The binder covers a patch formed by the edges and faces of the target's β-strands, along with nearby loop residues and a small part of a helix. The target is a MoaD/ThiS family protein from Solirubrobacterales, possibly one domain of it, and the binder is a nanobody. All structures and binding outcomes here are computed from models of the pair, not measured.

Target sequence: MIHVRVRLGVGLARLAPAPVVSLDLPDDATVADALASLGAAQPDLAGPLHSALPVVGGEHAHRGRPLASGDEVALLMPISGGT

Starting nanobody: QVQLQESGGGLVQAGGSLRLSCAASGGTSSIATLAWFRQAPGKAREFAAGIRLSDSYTDYEDSVKGRFTISRDNAKNTMYLQMNSLKPEDTAVYYCAASDTNTVNLKSALPDMQYWGKGTQVTVSS

This is the structural model for those sequences.
């Protein structure tokens, strides 16, 4: 298992109890796996997560990008696309 | 700054009980996860019990399940650890800890913790 943090941008943070969520994921997990796990743990985010722009290491990340333990995925919302 | 202060430690005979308290002060409104960790001499600090504040979910290290109970008094900004049926193996320094992170798996909370108390000694004699 790897331990990953997801930092929610302002548009998403309104829908969650805290702006950072930590998840345990399989060793071969990707950004997509992190988002699926987050949506399961935080159902109010499941819909808006489809529009989120993932950022890892300061750069846009494909949802297929592999993650390592200790990684942080920041999720940004497009302007006008949020609630 | 968030400040945490433990109390309630001490010497107790095996089979006895103690109740630990952790008082939180400072900017506590952002705290999402509270936990107790313990460190026995010569060993790593390990998770004992935790509570996720969003849904009041609690979890415990396997060796303390059924004996320890974590609880919180929101009005007092105080977390408690009720420790029953104490064993010599429970001898450790107990630390309260807190973070702004909503930790989904509480047993894996250690890397998320941002604020720590100074610790309180619990000694269980045979």
């Amino acid at each position: 298992m790897i331990h990953v943090r997801v930092r929610l941008g302002v548009g998403l943070a309104r829908l969650a109890p805290a702006p950072v969520v930590s998840l345990d994921l399989p060793d071969d997990a990707t950004v997509a796996d992190a988002l699926a796990s987050l949506g399961a743990a935080q159902p109010d985010l499941a819909g808006p997560l489809h529009s989120a722009l993932p950022v890892v290491g300061g750069e846009h990340a494909h949802r297929g990008r592999p993650l390592a333990s200790g990684d942080e995925v920041a999720l940004l919302m497009p302007i006008s696309g949020g609630t | 700054q968030v400040q945490l202060q433990e109390s309630g430690g001490g010497l107790v005979q095996a089979g006895g009980s103690l109740r630990l308290s952790c008082a939180a002060s400072g900017g506590t409104s952002s705290i999402a996860t509270l936990a107790w960790f313990r460190q026995a001499p010569g060993k790593a600090r390990e998770f004992a019990a935790g509570i996720r504040l969003s849904d009041s979910y609690t979890d415990y290290e396997d060796s303390v399940k059924g004996r320890f109970t974590i609880s919180r008094d929101n009005a007092k900004n105080t977390m408690y650890l009720q420790m029953n049926s104490l064993k010599p193996e429970d001898t450790a320094v107990y630390y309260c800890a807190a973070s702004d992170t909503n930790t989904v798996n509480l047993k894996s909370a250690l890397p998320d913790m941002q604020y720590w108390g100074k610790g309180t000694q619990v000694t269980v004699s045979s």

Residues are numbered sequentially along each chain, without an antibody numbering scheme. Each step makes one mutation in the nanobody and compares the result with the incumbent, the best design so far.

With D112E, is the binder predicted to hold the target more firmly? No, far less firmly. D112, in the binder's CDR3 loop, hydrogen bonds to the target's H3 and S22 and rests against H3. With glutamate there, the model finds no reliable binding arrangement. The charge is unchanged and the side chain is only one carbon longer, which suggests that the exact placement of the carboxylate matters.

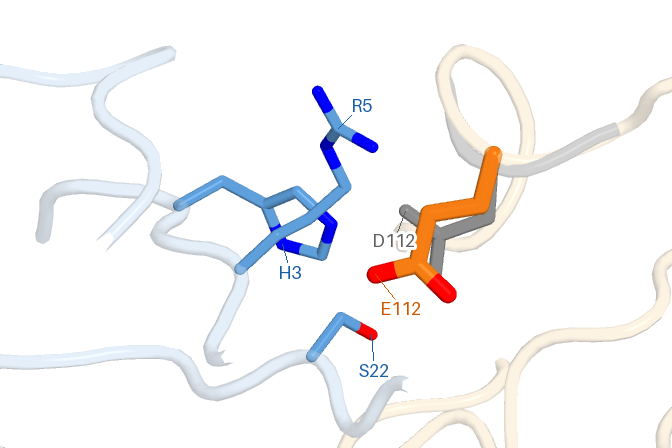
D112E laid onto the earlier pose near target H3, R5 and S22, with the old side chain gray, the new one orange and the target's residues blue. These views use one predicted model apiece and draw its polar contacts as dashes; the discussion ignores those that don't recur across predictions.

How does N105E affect the predicted favourability of binding? It goes down sharply. N105, also in CDR3, lies against the target's D24 and hydrogen bonds to it, whereas the mutant has no trustworthy pose. An amide can donate a hydrogen bond to aspartate. Glutamate normally cannot, and it probably repels D24 as well.

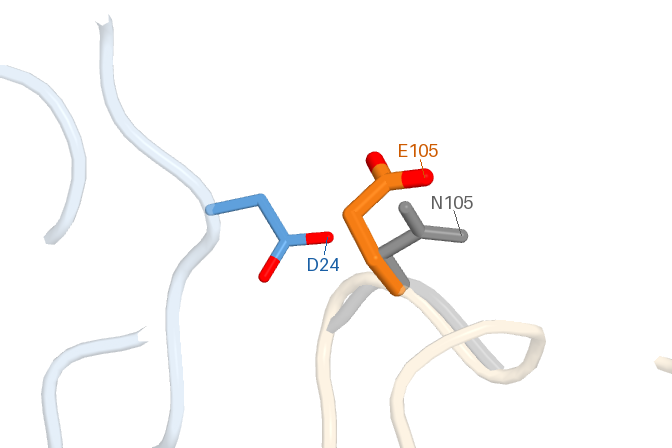
N105E beside target D24.

If N102P is made, does predicted binding suffer? Yes, severely. The backbone of CDR3 residue N102 hydrogen bonds to the backbone of the target's V20 and S22, much as neighbouring strands pair in a sheet, and the residue also touches V21. The proline variant cannot be placed with confidence. Proline lacks a backbone NH and restricts the chain's shape, so it likely breaks this pairing.

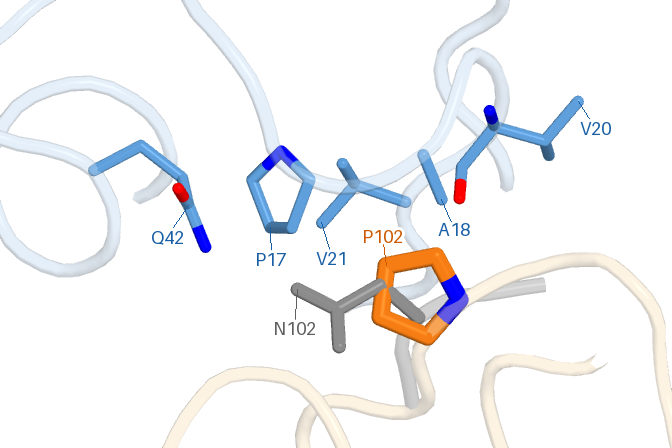
N102P laid onto the earlier pose near target P17, A18, V20, V21 and Q42.

Would D100F give a firmer modelled grip on the target? No, a much weaker one. D100 in CDR3 only grazes the target's A18 and V20, yet phenylalanine leaves the complex without a dependable pose. Such marginal contacts do not explain the loss. The aspartate may help shape the loop, or the ring may not fit within it.

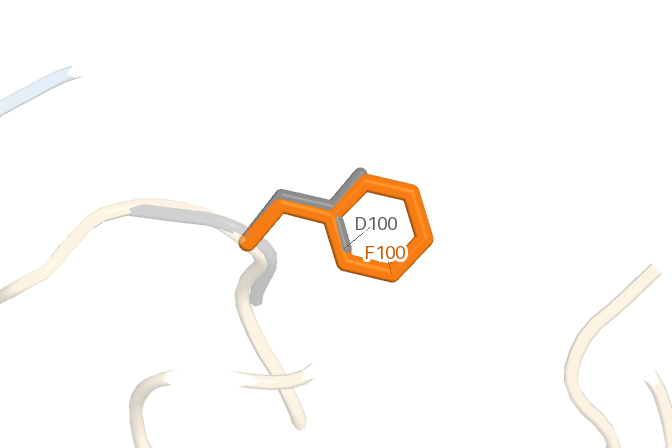
D100F laid onto the earlier pose, with no target residue close enough to be drawn.

What does S108G do to the computed favourability of binding? It lowers it greatly. S108 in CDR3 hydrogen bonds to the target's D24, while glycine makes only faint contact with H3 and D24. Removing the side chain takes away a real contact with D24, and glycine's flexibility may also loosen the loop.

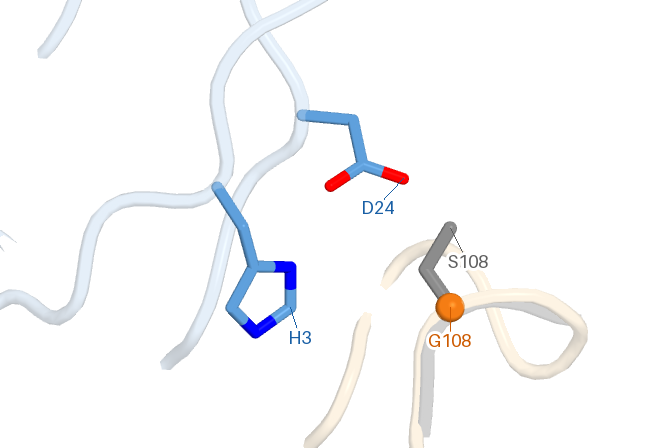
S108G near target H3 and D24.

Is binding expected to suffer with S108H? Yes, it weakens. Like serine, histidine hydrogen bonds to the target's D24, and it also presses against that residue. The contacts give no reason for the decline, but they show that keeping a hydrogen bond does not ensure an equally good design.

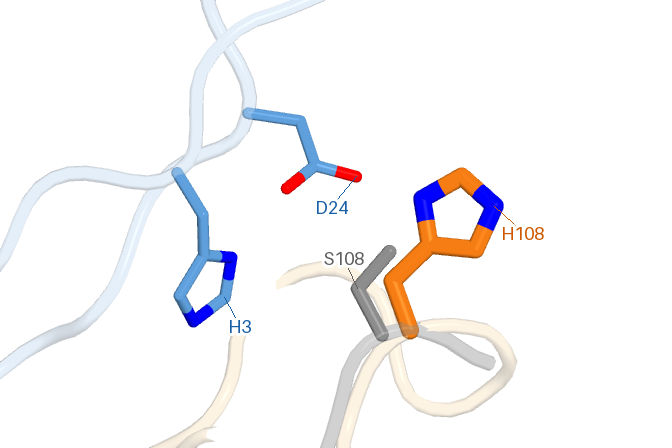
S108H near target H3 and D24.

Does S108N make the binder hold on more firmly in the model? No, about as firmly as before. Asparagine keeps serine's hydrogen bond to the target's D24 and adds some packing against it. A small neutral amide is a reasonable partner for a carboxylate, but it brings no clear gain, so the starting design remains the incumbent.

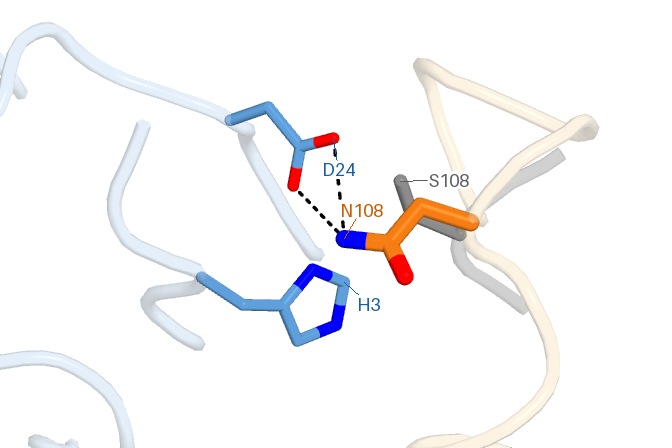
S108N near target H3 and D24.

How is the predicted favourability of binding affected by D112L? It falls steeply. Leucine is branched like aspartate, but its side chain cannot make the hydrogen bonds that D112 forms with the target's H3 and S22, and no convincing pose emerges. Together with D112E, this suggests that the site needs both polarity and a short reach.

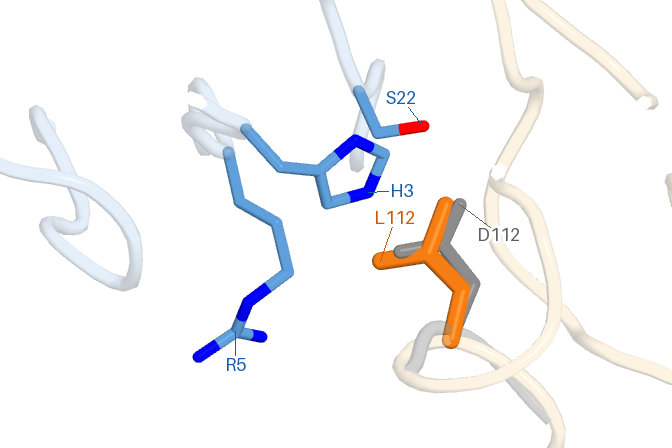
D112L laid onto the earlier pose near target H3, R5 and S22.

If A32R is made, does modelled binding suffer? Yes, badly. A32, in the binder's CDR1, just brushes the target's A18. Arginine sits against A18 and hydrogen bonds to the backbone of P17, so the added contacts do not account for the result. One possibility is that confining a long, charged side chain beside this nonpolar loop costs more than it returns.

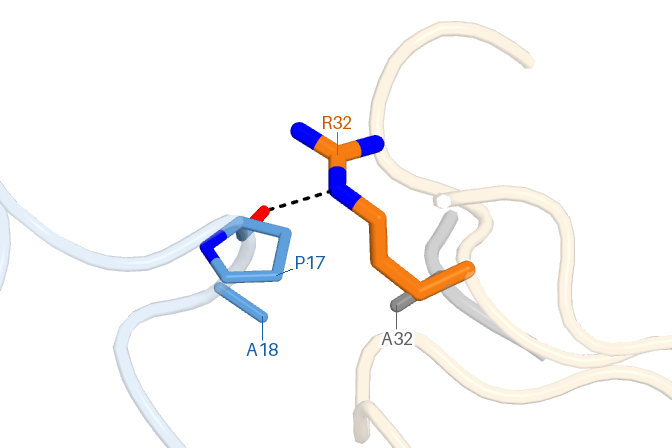
A32R beside target P17 and A18.

With P111L, is the binder expected to hold the target more firmly? No, less firmly. P111 in CDR3 rests on the target's H3. Leucine keeps that contact and gains a hydrogen bond, involving backbone, with the target's R5. No lost contact explains the decline, though proline's rigid ring may help to position the neighbouring D112.

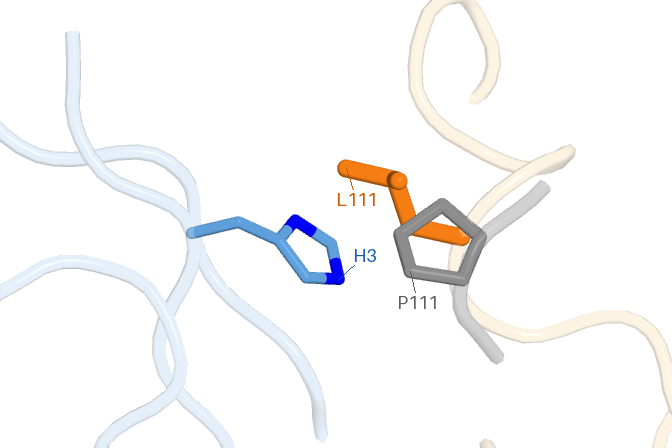
P111L beside target H3.

What happens to the computed favourability of binding with T101I? It goes up. T101 in CDR3 lies across the target's V20, V21 and S22, and isoleucine touches the same residues. Both side chains are β-branched, a shape suited to extended backbone, but isoleucine replaces the hydroxyl with a larger hydrocarbon group. The gain probably comes from a better match to this valine-rich stretch. The T101I design becomes the incumbent.

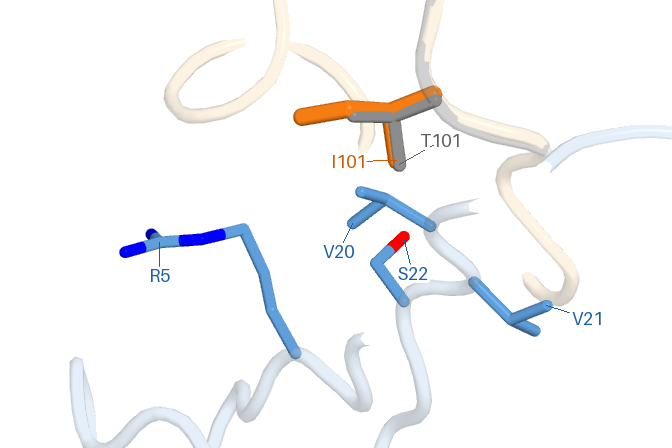
T101I near target R5, V20, V21 and S22.

Does predicted binding suffer if V104A is added? Yes, by a wide margin. V104 in CDR3 makes a backbone-to-backbone hydrogen bond with the target's S22 and nestles against L23 and the helix residue A41. Alanine keeps the hydrogen bond but loses the packing against both. Backbone pairing alone therefore seems insufficient here, and valine's methyl groups appear to provide an important hydrophobic anchor.

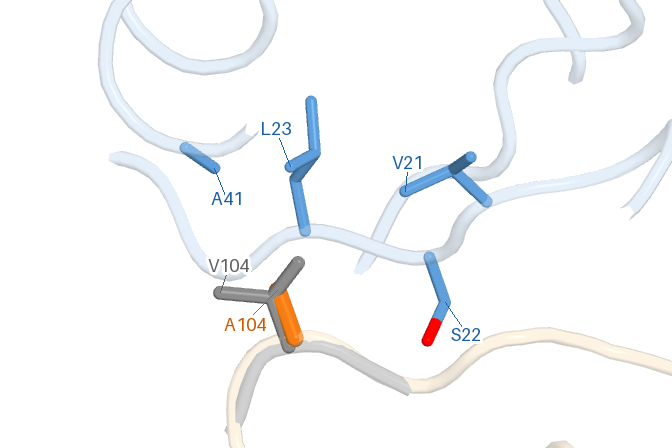
V104A near target V21, S22, L23 and A41.

Would N102L give the binder a firmer predicted hold? Yes, a firmer one. Leucine preserves asparagine's backbone hydrogen bonds to the target's V20 and S22 and its contact with V21, and it also reaches P17. The binder's I101 stops packing against V21, but the design improves overall. Unlike proline, leucine leaves the backbone free to pair, and its nonpolar side chain plausibly suits P17 and V21 better than an amide does. The incumbent now carries T101I/N102L.

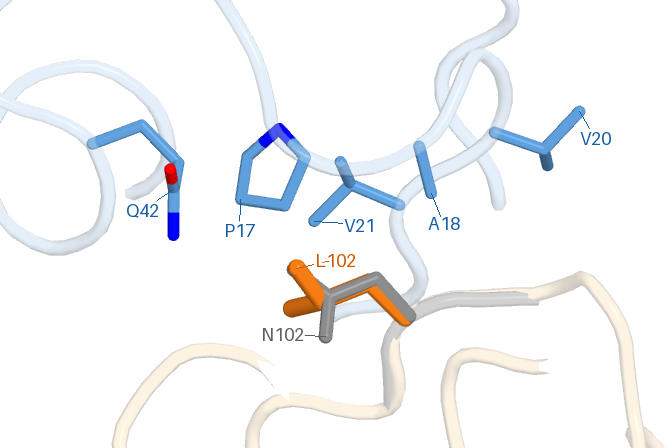
N102L near target P17, A18, V20, V21 and Q42.

How does L102A change the modelled favourability of binding? It goes down. Alanine retains the backbone hydrogen bonds to the target's V20 and S22 and still touches P17, but it loses leucine's contact with V21. This position seems to have separate jobs for its backbone, which pairs with the strand, and its side chain, which needs enough bulk to cover V21.

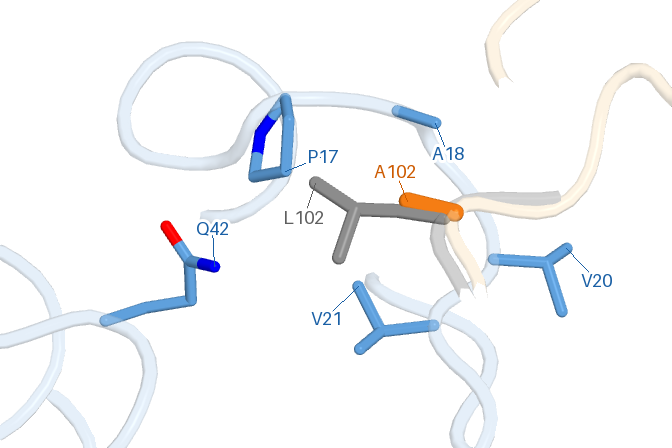
L102A near target P17, A18, V20, V21 and Q42.

If T103Y is made, is binding predicted to suffer? Yes, heavily. T103 in CDR3 has only glancing contact with the target's S22, whereas tyrosine packs against it. Further along the loop, the binder's D112 gains a salt bridge with the target's R5 but loses its hydrogen bond to S22, and P111 comes away from H3. The large ring appears to displace that part of CDR3, and the new contacts do not make up for the disturbance.

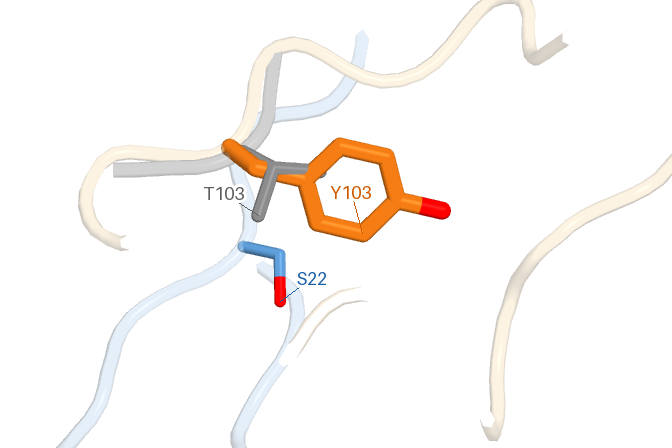
T103Y beside target S22.

Is the binder expected to grip more firmly with D112P? No, far less firmly. The binder's D112 bonds to the target's H3 and S22, while the proline variant yields no credible pose. Proline removes the carboxylate and places a second rigid residue directly after P111. Either could contribute, but the similar results with glutamate and leucine point to a specific need for aspartate.

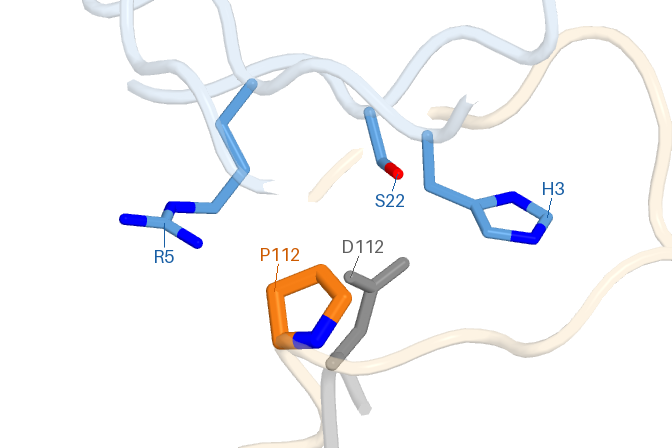
D112P laid onto the earlier pose near target H3, R5 and S22.

How is the computed favourability of binding affected by S108Y? It is essentially unaffected. Tyrosine packs against the target's D24 in place of serine's hydrogen bond, and the binder's N105 loses its own hydrogen bond to D24. Ring packing may offset these losses, so neither bond looks indispensable. Every side chain tried at 108 that reaches D24 fares better than glycine, although the contacts do not say why histidine trails the others. The incumbent keeps its serine.

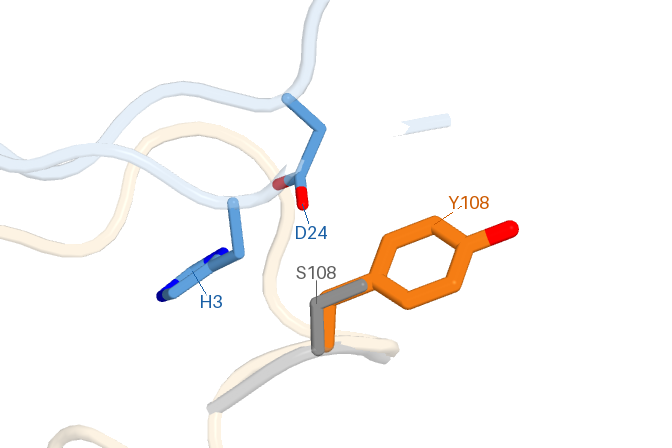
S108Y near target H3 and D24.

The best design overall carries T101I/N102L. It is predicted to bind far better than the starting nanobody, and its interface is modelled with confidence.

Final nanobody: QVQLQESGGGLVQAGGSLRLSCAASGGTSSIATLAWFRQAPGKAREFAAGIRLSDSYTDYEDSVKGRFTISRDNAKNTMYLQMNSLKPEDTAVYYCAASDILTVNLKSALPDMQYWGKGTQVTVSS

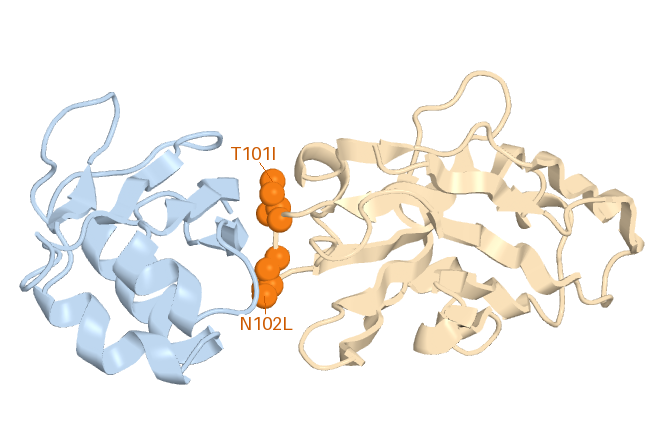
The whole final complex, with the target pale blue, the binder pale orange and the side chains changed by T101I/N102L shown as orange spheres.

For this target, the predictions favour a CDR3 that pairs with the exposed strand and covers the nonpolar surface around it. The backbones of binder residues 102 and 104 make that pairing, with the target's V20 and S22. The side chains here do best when hydrophobic and reasonably large: I101 against the target's V20 and S22, L102 against P17 and V21, and V104 against L23 and A41. S54 in CDR2 also touches P17, but its preferences are untested.

On the polar side of the patch, the predictions favour aspartate at binder position 112 to meet the target's H3 and S22, with P111 resting on H3. Beside the target's D24, they favour the neutral N105 over an acidic residue, and serine, asparagine or tyrosine at 108.

They argue against proline at 102, trimming 102 or 104 to alanine, glycine or histidine at 108, and every tested replacement of P111 or D112. They also disfavour bulky residues at 32, 100 and 103, where the original side chains scarcely meet the target. Extra hydrogen bonds or salt bridges are a poor guide here, since the predicted gains come from making existing contacts more hydrophobic while keeping the backbone pairing intact.